The target, a GIY-YIG nuclease family protein from Bacteroidota: MSYKVFVLYSHLHDRLFVGYTTSLTDYMITMNVMESDNPLYEFRPWTLIHMELFVAEEEALIRDGFLKQEIGQNYIRREVLPMFDFGS

The starting design, a 74-residue minibinder: SMEKERKKALKELREYMAAGKDGDDVLLVLLLFLGLKKFMEGSPEFEEFKKLYKKFTSKAGKKFPFLKKFFPEI

Predicted structure:
Amino acid sequence: MSYKVFVLYSHLHDRLFVGYTTSLTDYMITMNVMESDNPLYEFRPWTLIHMELFVAEEEALIRDGFLKQEIGQNYIRREVLPMFDFGS
Amino acid sequence: SMEKERKKALKELREYMAAGKDGDDVLLVLLLFLGLKKFMEGSPEFEEFKKLYKKFTSKAGKKFPFLKKFFPEI
Repeated sequence: MSYKVFVLYSHLHDRLFVGYTTSLTDYMITMNVMESDNPLYEFRPWTLIHMELFVAEEEALIRDGFLKQEIGQNYIRREVLPMFDFGS
Repeated sequence: SMEKERKKALKELREYMAAGKDGDDVLLVLLLFLGLKKFMEGSPEFEEFKKLYKKFTSKAGKKFPFLKKFFPEI
């Protein structure tokens, strides 16, 4: 079983979301049925822009925490986001 | 050469498409396609890239119907 640290981007609101899960597929399916008062729902659509895999949950937790900090957020915007074209 | 690097990327995409087993593997391959789009655009290899993407999304969408909404047009 692997842990996936993932990054979602809301291009309409210029927002990042960082999380981790054992099943990103289940997480993204569930996100489509979230209630309208959930913050993730408010800023849809969300695009998956990054994923990192870890065997140990502890490593995933450390990476999740780093990417949620301003330094990690700036790294994502500098190194990851430019690879994507949101067209709208 | 850029032609050589693009053809290498296409070969690797074909290999990753063949190896994927679950929905998270599909999402990882999707990220590879989306990350290579800018590198492939405007090149002779882009037509094959688009064909592979269409093949990937068709096969993945049949196996994992709930993921179809995450497959943008290229």

The target's site comprised a helix running from Leu24 to Val33, strand residues Lys4 and Thr47 to Met51, and a patch from Pro82 to Asp85. The binder's second helix made most of the contacts, aided by its fourth. All structures and changes in binding described here were computed, and none was confirmed by measurement.

## Trial 1: Position 31

The first swap was Leu31 to Met. The leucine lay against target Leu48, Ile49, His50, Met51 and Phe84. By the model's reckoning, the variant was a weaker binder than the starting design, which remained the running best. No reliable bound structure emerged to explain why.

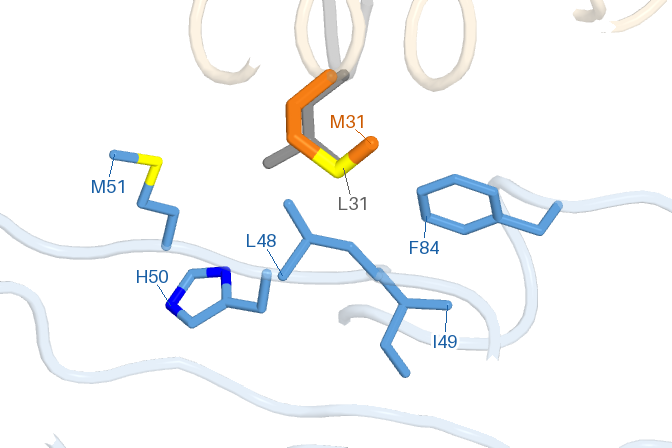
Leu31 to Met beside target Leu48 to Met51 and Phe84, with the old side chain gray, the new one orange and target residues blue. These views use one predicted model apiece and draw its polar contacts as dashes; only those that persist from model to model count as bonds in the text.

## Trial 2: Positions 23, 38 and 70

This trial combined Gly23 to Thr, Lys38 to Tyr and Phe70 to Gln. The glycine's backbone hydrogen-bonded to target Thr25, the lysine met target Met83 and the Pro82 backbone, and the phenylalanine touched target Met28. Introducing these swaps was predicted to lower binding sharply. The variant's placement was uncertain, and no single swap could be blamed.

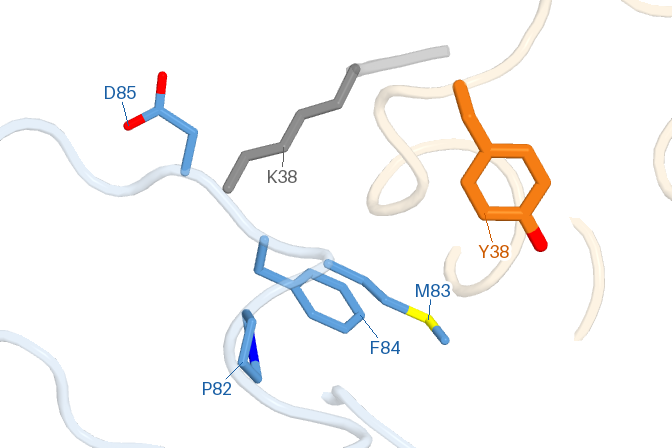
Lys38 to Tyr near target Pro82 to Asp85.

## Trial 3: Positions 24, 35 and 69

Asp24 to Pro came with Gly35 to Arg and Lys69 to Gln. The aspartate formed a salt bridge with target Lys4, while the glycine and lysine only grazed target Met83 and Asn32, respectively. Together, the changes greatly decreased predicted affinity. No dependable complex was obtained, though losing the salt bridge may have contributed.

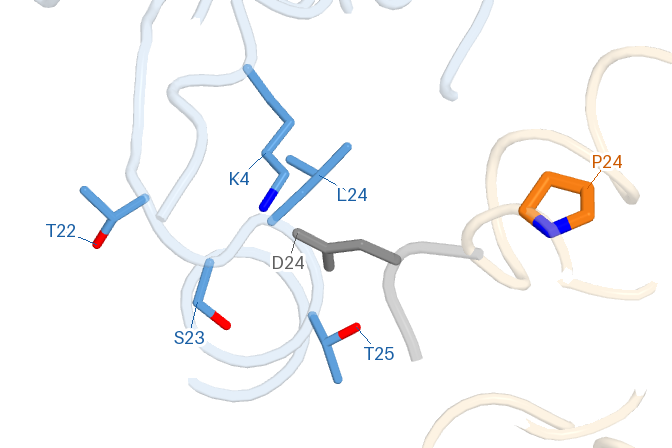
Asp24 to Pro, overlaid on the earlier pose, near target Lys4 and Thr25.

## Trial 4: Positions 31, 67 and 70

The swaps were Leu31 to Lys, Leu67 to His and Phe70 to Leu. Binder Leu31 covered the target strand and Phe70 met target Met28, whereas Leu67 had no lasting contact. The computed call was that binding was far down. The geometry was unresolved, but a charge against the largely nonpolar strand was one plausible cost.

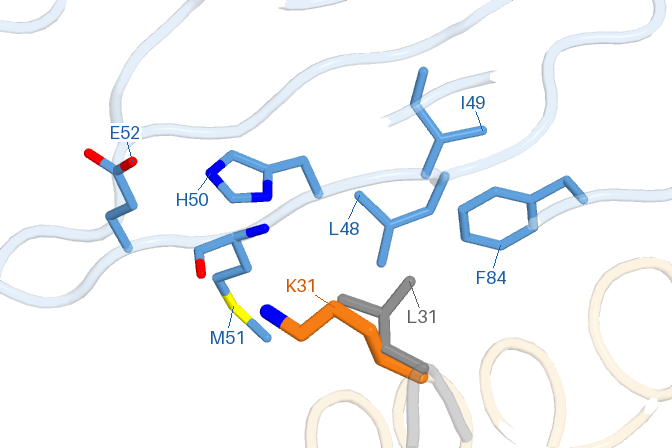
Leu31 to Lys, overlaid on the earlier pose, near target Leu48 to Glu52.

## Trial 5: Position 24

Asp24 to Pro was made alone. Besides pairing with target Lys4, the aspartate hydrogen-bonded to the backbone of target Leu24 and Thr25. With this swap applied, predicted binding was greatly reduced, and no trustworthy pose was found. The aspartate probably capped the start of the target helix, where backbone amides lack partners. Proline could supply neither that cap nor the charge.

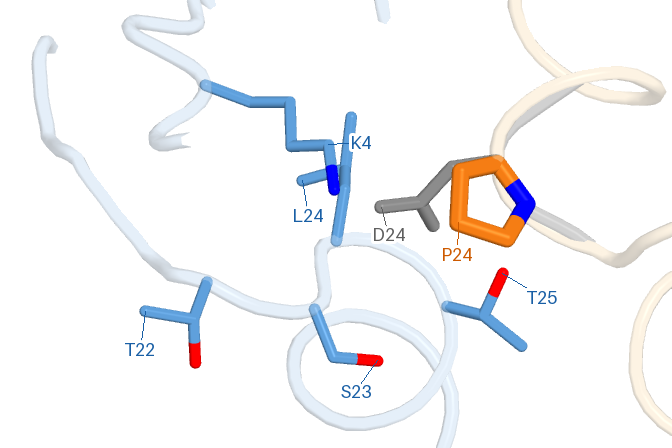
Asp24 to Pro, overlaid on the earlier pose, near target Lys4, Leu24 and Thr25.

## Trial 6: Positions 20, 28 and 31

Gly20 to Ile and Leu28 to Tyr accompanied Leu31 to Met. The glycine, in a loop, had no regular target partner, while binder Leu28 touched target Met51 and binder Leu31 spanned the target's strand and Phe84. The model rated this variant a far stronger binder, and all three swaps entered the running best.

Ile20 still made no lasting contact, Tyr28 lay on target Met51, and Met31 held the strand without target Phe84. Binder Phe70 gained target Asn32, and binder Leu27 lost target Leu48. Since Met31 alone had been unfavorable, the gain presumably arose from the other swaps or the combination.

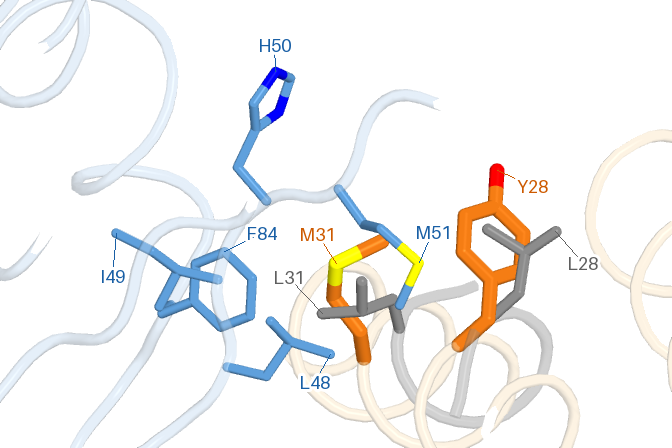
Leu31 to Met and Leu28 to Tyr near target Leu48 to Met51 and Phe84.

## Trial 7: Position 34

Leu34 to Ile altered a residue resting on target Phe84. Introducing it was expected to lower binding relative to the new running best. Isoleucine kept the same partner, so the contacts did not explain the loss. Its branching near the backbone may have suited the helix less well.

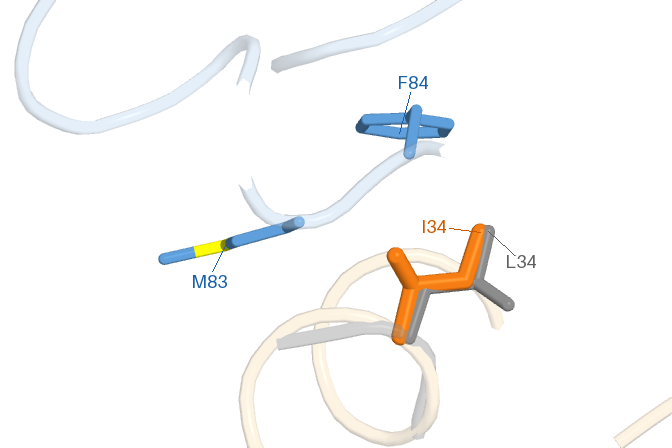
Leu34 to Ile near target Met83 and Phe84, with the old binder overlaid on the new pose.

## Trial 8: Position 28

Tyr28 to Val replaced the ring lying on target Met51. This change greatly decreased the binder's modelled affinity. Valine touched target Met51 and Leu53, and binder Leu27 regained target Leu48, but binder Lys38 lost a contact with target Asp85. Aromatic rings pair well with methionine sulfur, an interaction that valine probably could not replace.

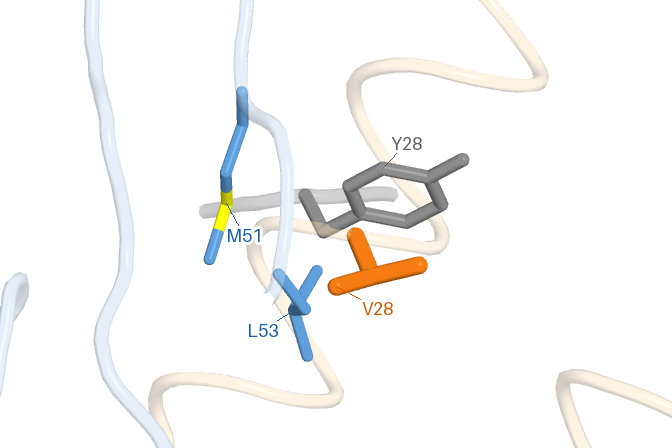
Tyr28 to Val near target Met51 and Leu53.

## Trial 9: Positions 24, 66 and 70

Asp24 to Pro was joined by Phe66 to Tyr and Phe70 to Thr. The aspartate held the start of the target helix, along which binder Phe66 touched target Thr25 and Ile29, and binder Phe70 touched target Met28 and Asn32. The prediction put binding steeply down. No credible pose resulted. The proline might have sufficed, given trial 5, so the other swaps could not be judged.

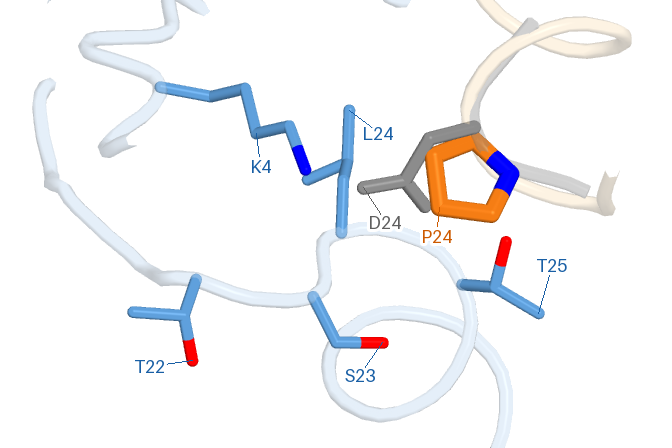
Asp24 to Pro, overlaid on the earlier pose, near target Lys4 and Thr22 to Thr25.

## Trial 10: Positions 35, 38 and 70

This variant carried Gly35 to Trp, Lys38 to Leu and Phe70 to Lys. The glycine brushed target Met83 and Phe84, the original lysine hydrogen-bonded to the target's Pro82 backbone, and the phenylalanine lay on the target helix. With these applied, computed binding was much reduced. The binder could not be placed reliably, leaving crowding, a lost hydrogen bond and lost aromatic packing all possible.

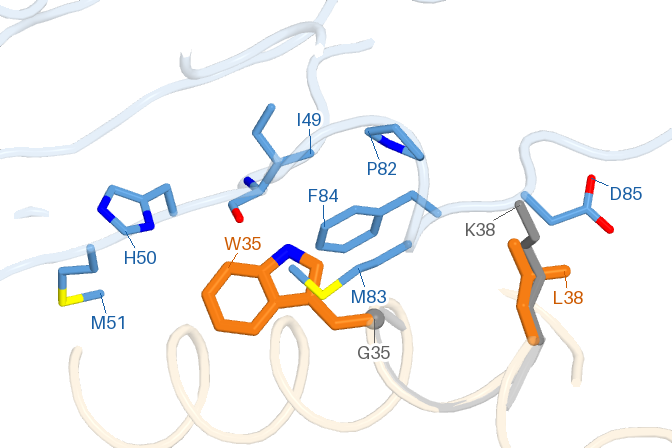
Gly35 to Trp and Lys38 to Leu, overlaid on the earlier pose, near target His50 and Pro82 to Asp85.

## Trial 11: Position 28

Tyr28 to Gln exchanged the ring on target Met51 for an amide. By the model's estimate, this made a far weaker binder than the running best. Glutamine still reached Met51, but contacts shifted elsewhere: binder Leu27 lost target Met28 and binder Met31 lost target His50, while the fourth helix gained contacts. As with valine, merely touching Met51 seemed no substitute for a broad aromatic face.

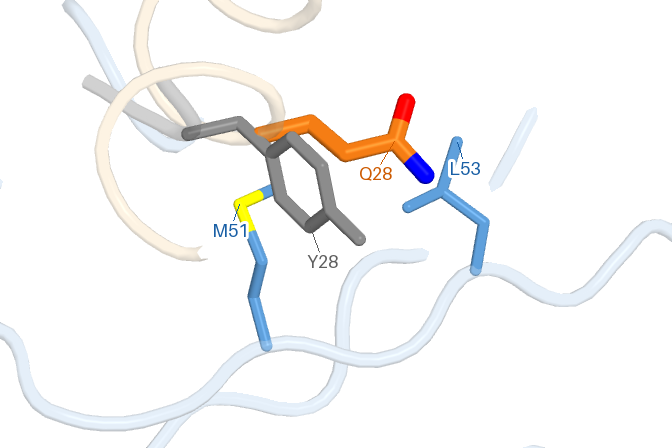
Tyr28 to Gln near target Met51 and Leu53.

## Trial 12: Position 35

Gly35 to Tyr added a side chain where the binder had only skimmed target Met83 and Phe84. Introducing it was predicted to lower binding greatly. The tyrosine hydrogen-bonded to target His50 and the Ile49 backbone and pressed against His50, Met83 and Phe84, while binder Met31 lost target Met51. Its bulk may have disturbed neighboring packing by more than the new bonds repaid.

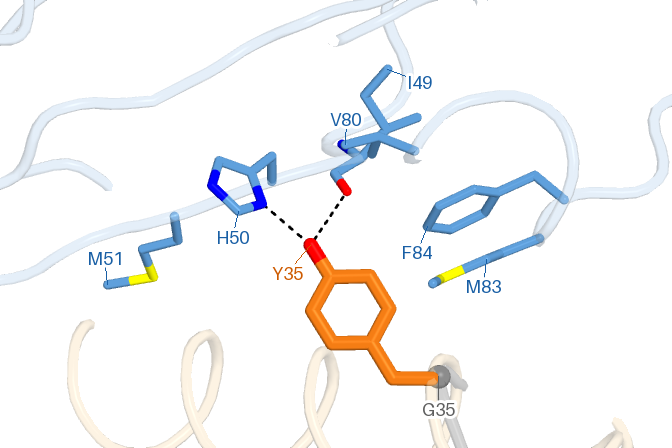
Gly35 to Tyr near target Ile49, His50, Met83 and Phe84, with the old binder overlaid on the new pose.

## Trial 13: Positions 35, 38 and 70

Gly35 to Trp was combined with Lys38 to Tyr and Phe70 to Asn. The glycine and lysine faced the patch around target Phe84, and the phenylalanine met target Met28 and Asn32. These changes sharply decreased the binder's expected affinity. No convincing complex emerged. Bulk at position 35 was again a suspect, though its share could not be separated.

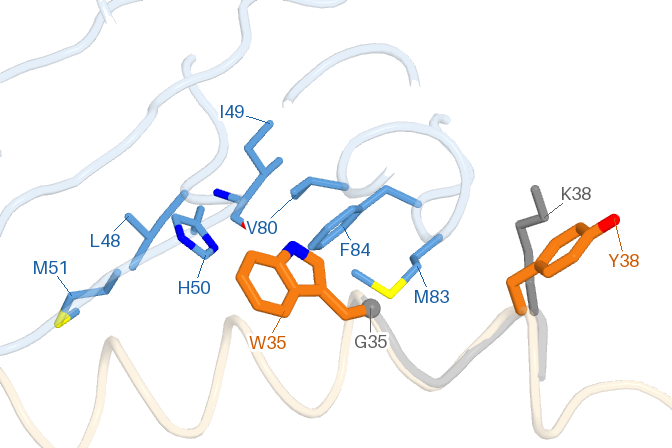
Lys38 to Tyr and Gly35 to Trp, overlaid on the earlier pose, near target His50, Met83 and Phe84.

## Trial 14: Position 31

Met31 to Ser shortened the side chain spanning target Leu48 through Met51. The model's call was that binding was far down. Serine reached only Leu48, so this small polar residue probably left much of the strand uncovered.

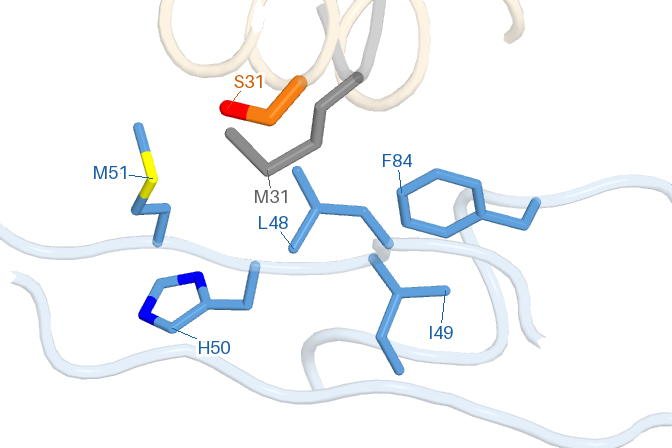
Met31 to Ser near target Leu48 to Met51 and Phe84.

## Trial 15: Position 69

Lys69 to Ile changed a fourth-helix residue that scarcely reached target Asn32. With it applied, predicted binding was enhanced, and the swap joined the running best. Isoleucine settled against target Val33, probably extending the hydrophobic interface where the flexible, charged lysine had offered little.

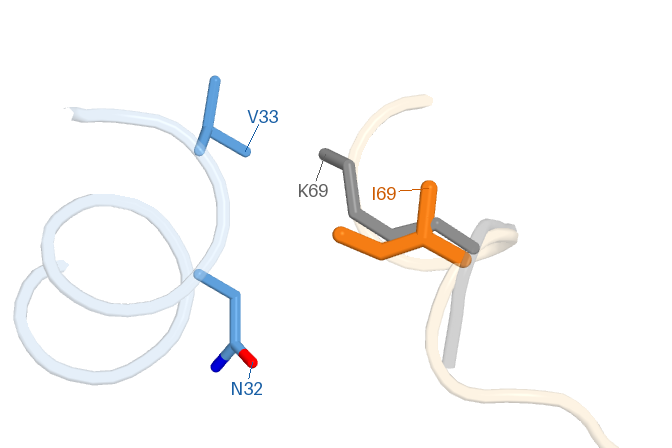
Lys69 to Ile near target Asn32 and Val33.

## Trial 16: Position 31

Met31 to Phe replaced a residue that now touched target Leu48, Ile49, His50 and Phe84. The model reckoned this variant a far weaker binder than the running best. Phenylalanine kept those partners and added target Met51, so the contacts alone did not explain the result. The rigid ring may have fitted less comfortably than leucine or methionine.

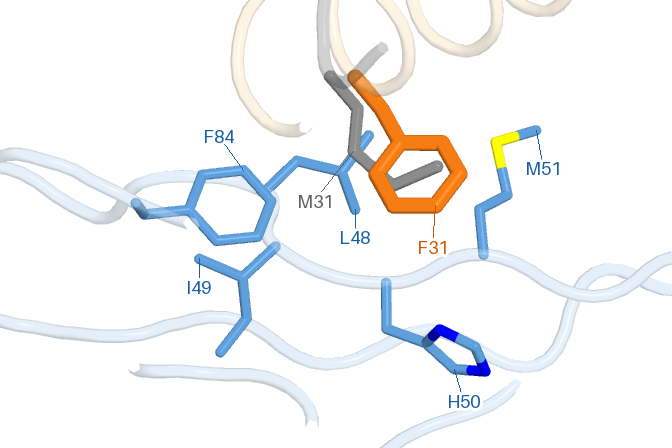
Met31 to Phe near target Leu48 to Met51 and Phe84.

## The overall best and its interface

The best design came from trial 15 and carried Gly20 to Ile, Leu28 to Tyr, Leu31 to Met and Lys69 to Ile. It was predicted to bind far better than the start, with a confidently modelled interface.

Its sequence: SMEKERKKALKELREYMAAIKDGDDVLYVLMLFLGLKKFMEGSPEFEEFKKLYKKFTSKAGKKFPFLKIFFPEI

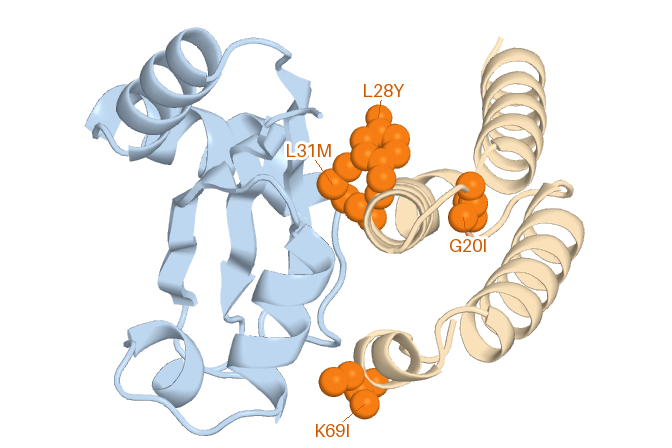
The final complex, with the target pale blue, the binder pale orange and side chains differing from the start as orange spheres.

The predictions favored a second helix with aspartate at 24 to meet the target's Lys4 and helix start, tyrosine at 28 against target Met51, and a medium-sized nonpolar residue at 31 over the strand. Leucine served better there in the starting design, while methionine was carried forward with its companion swaps. Leucine was preferred to isoleucine at 34, and isoleucine to lysine at 69, opposite target Val33. Binder Leu27, Lys38 and Phe70 also lined the interface but were never varied alone.

The predictions disfavored proline at 24, valine or glutamine at 28, a small polar or aromatic residue at 31, and bulk in place of Gly35, even when it brought new hydrogen bonds.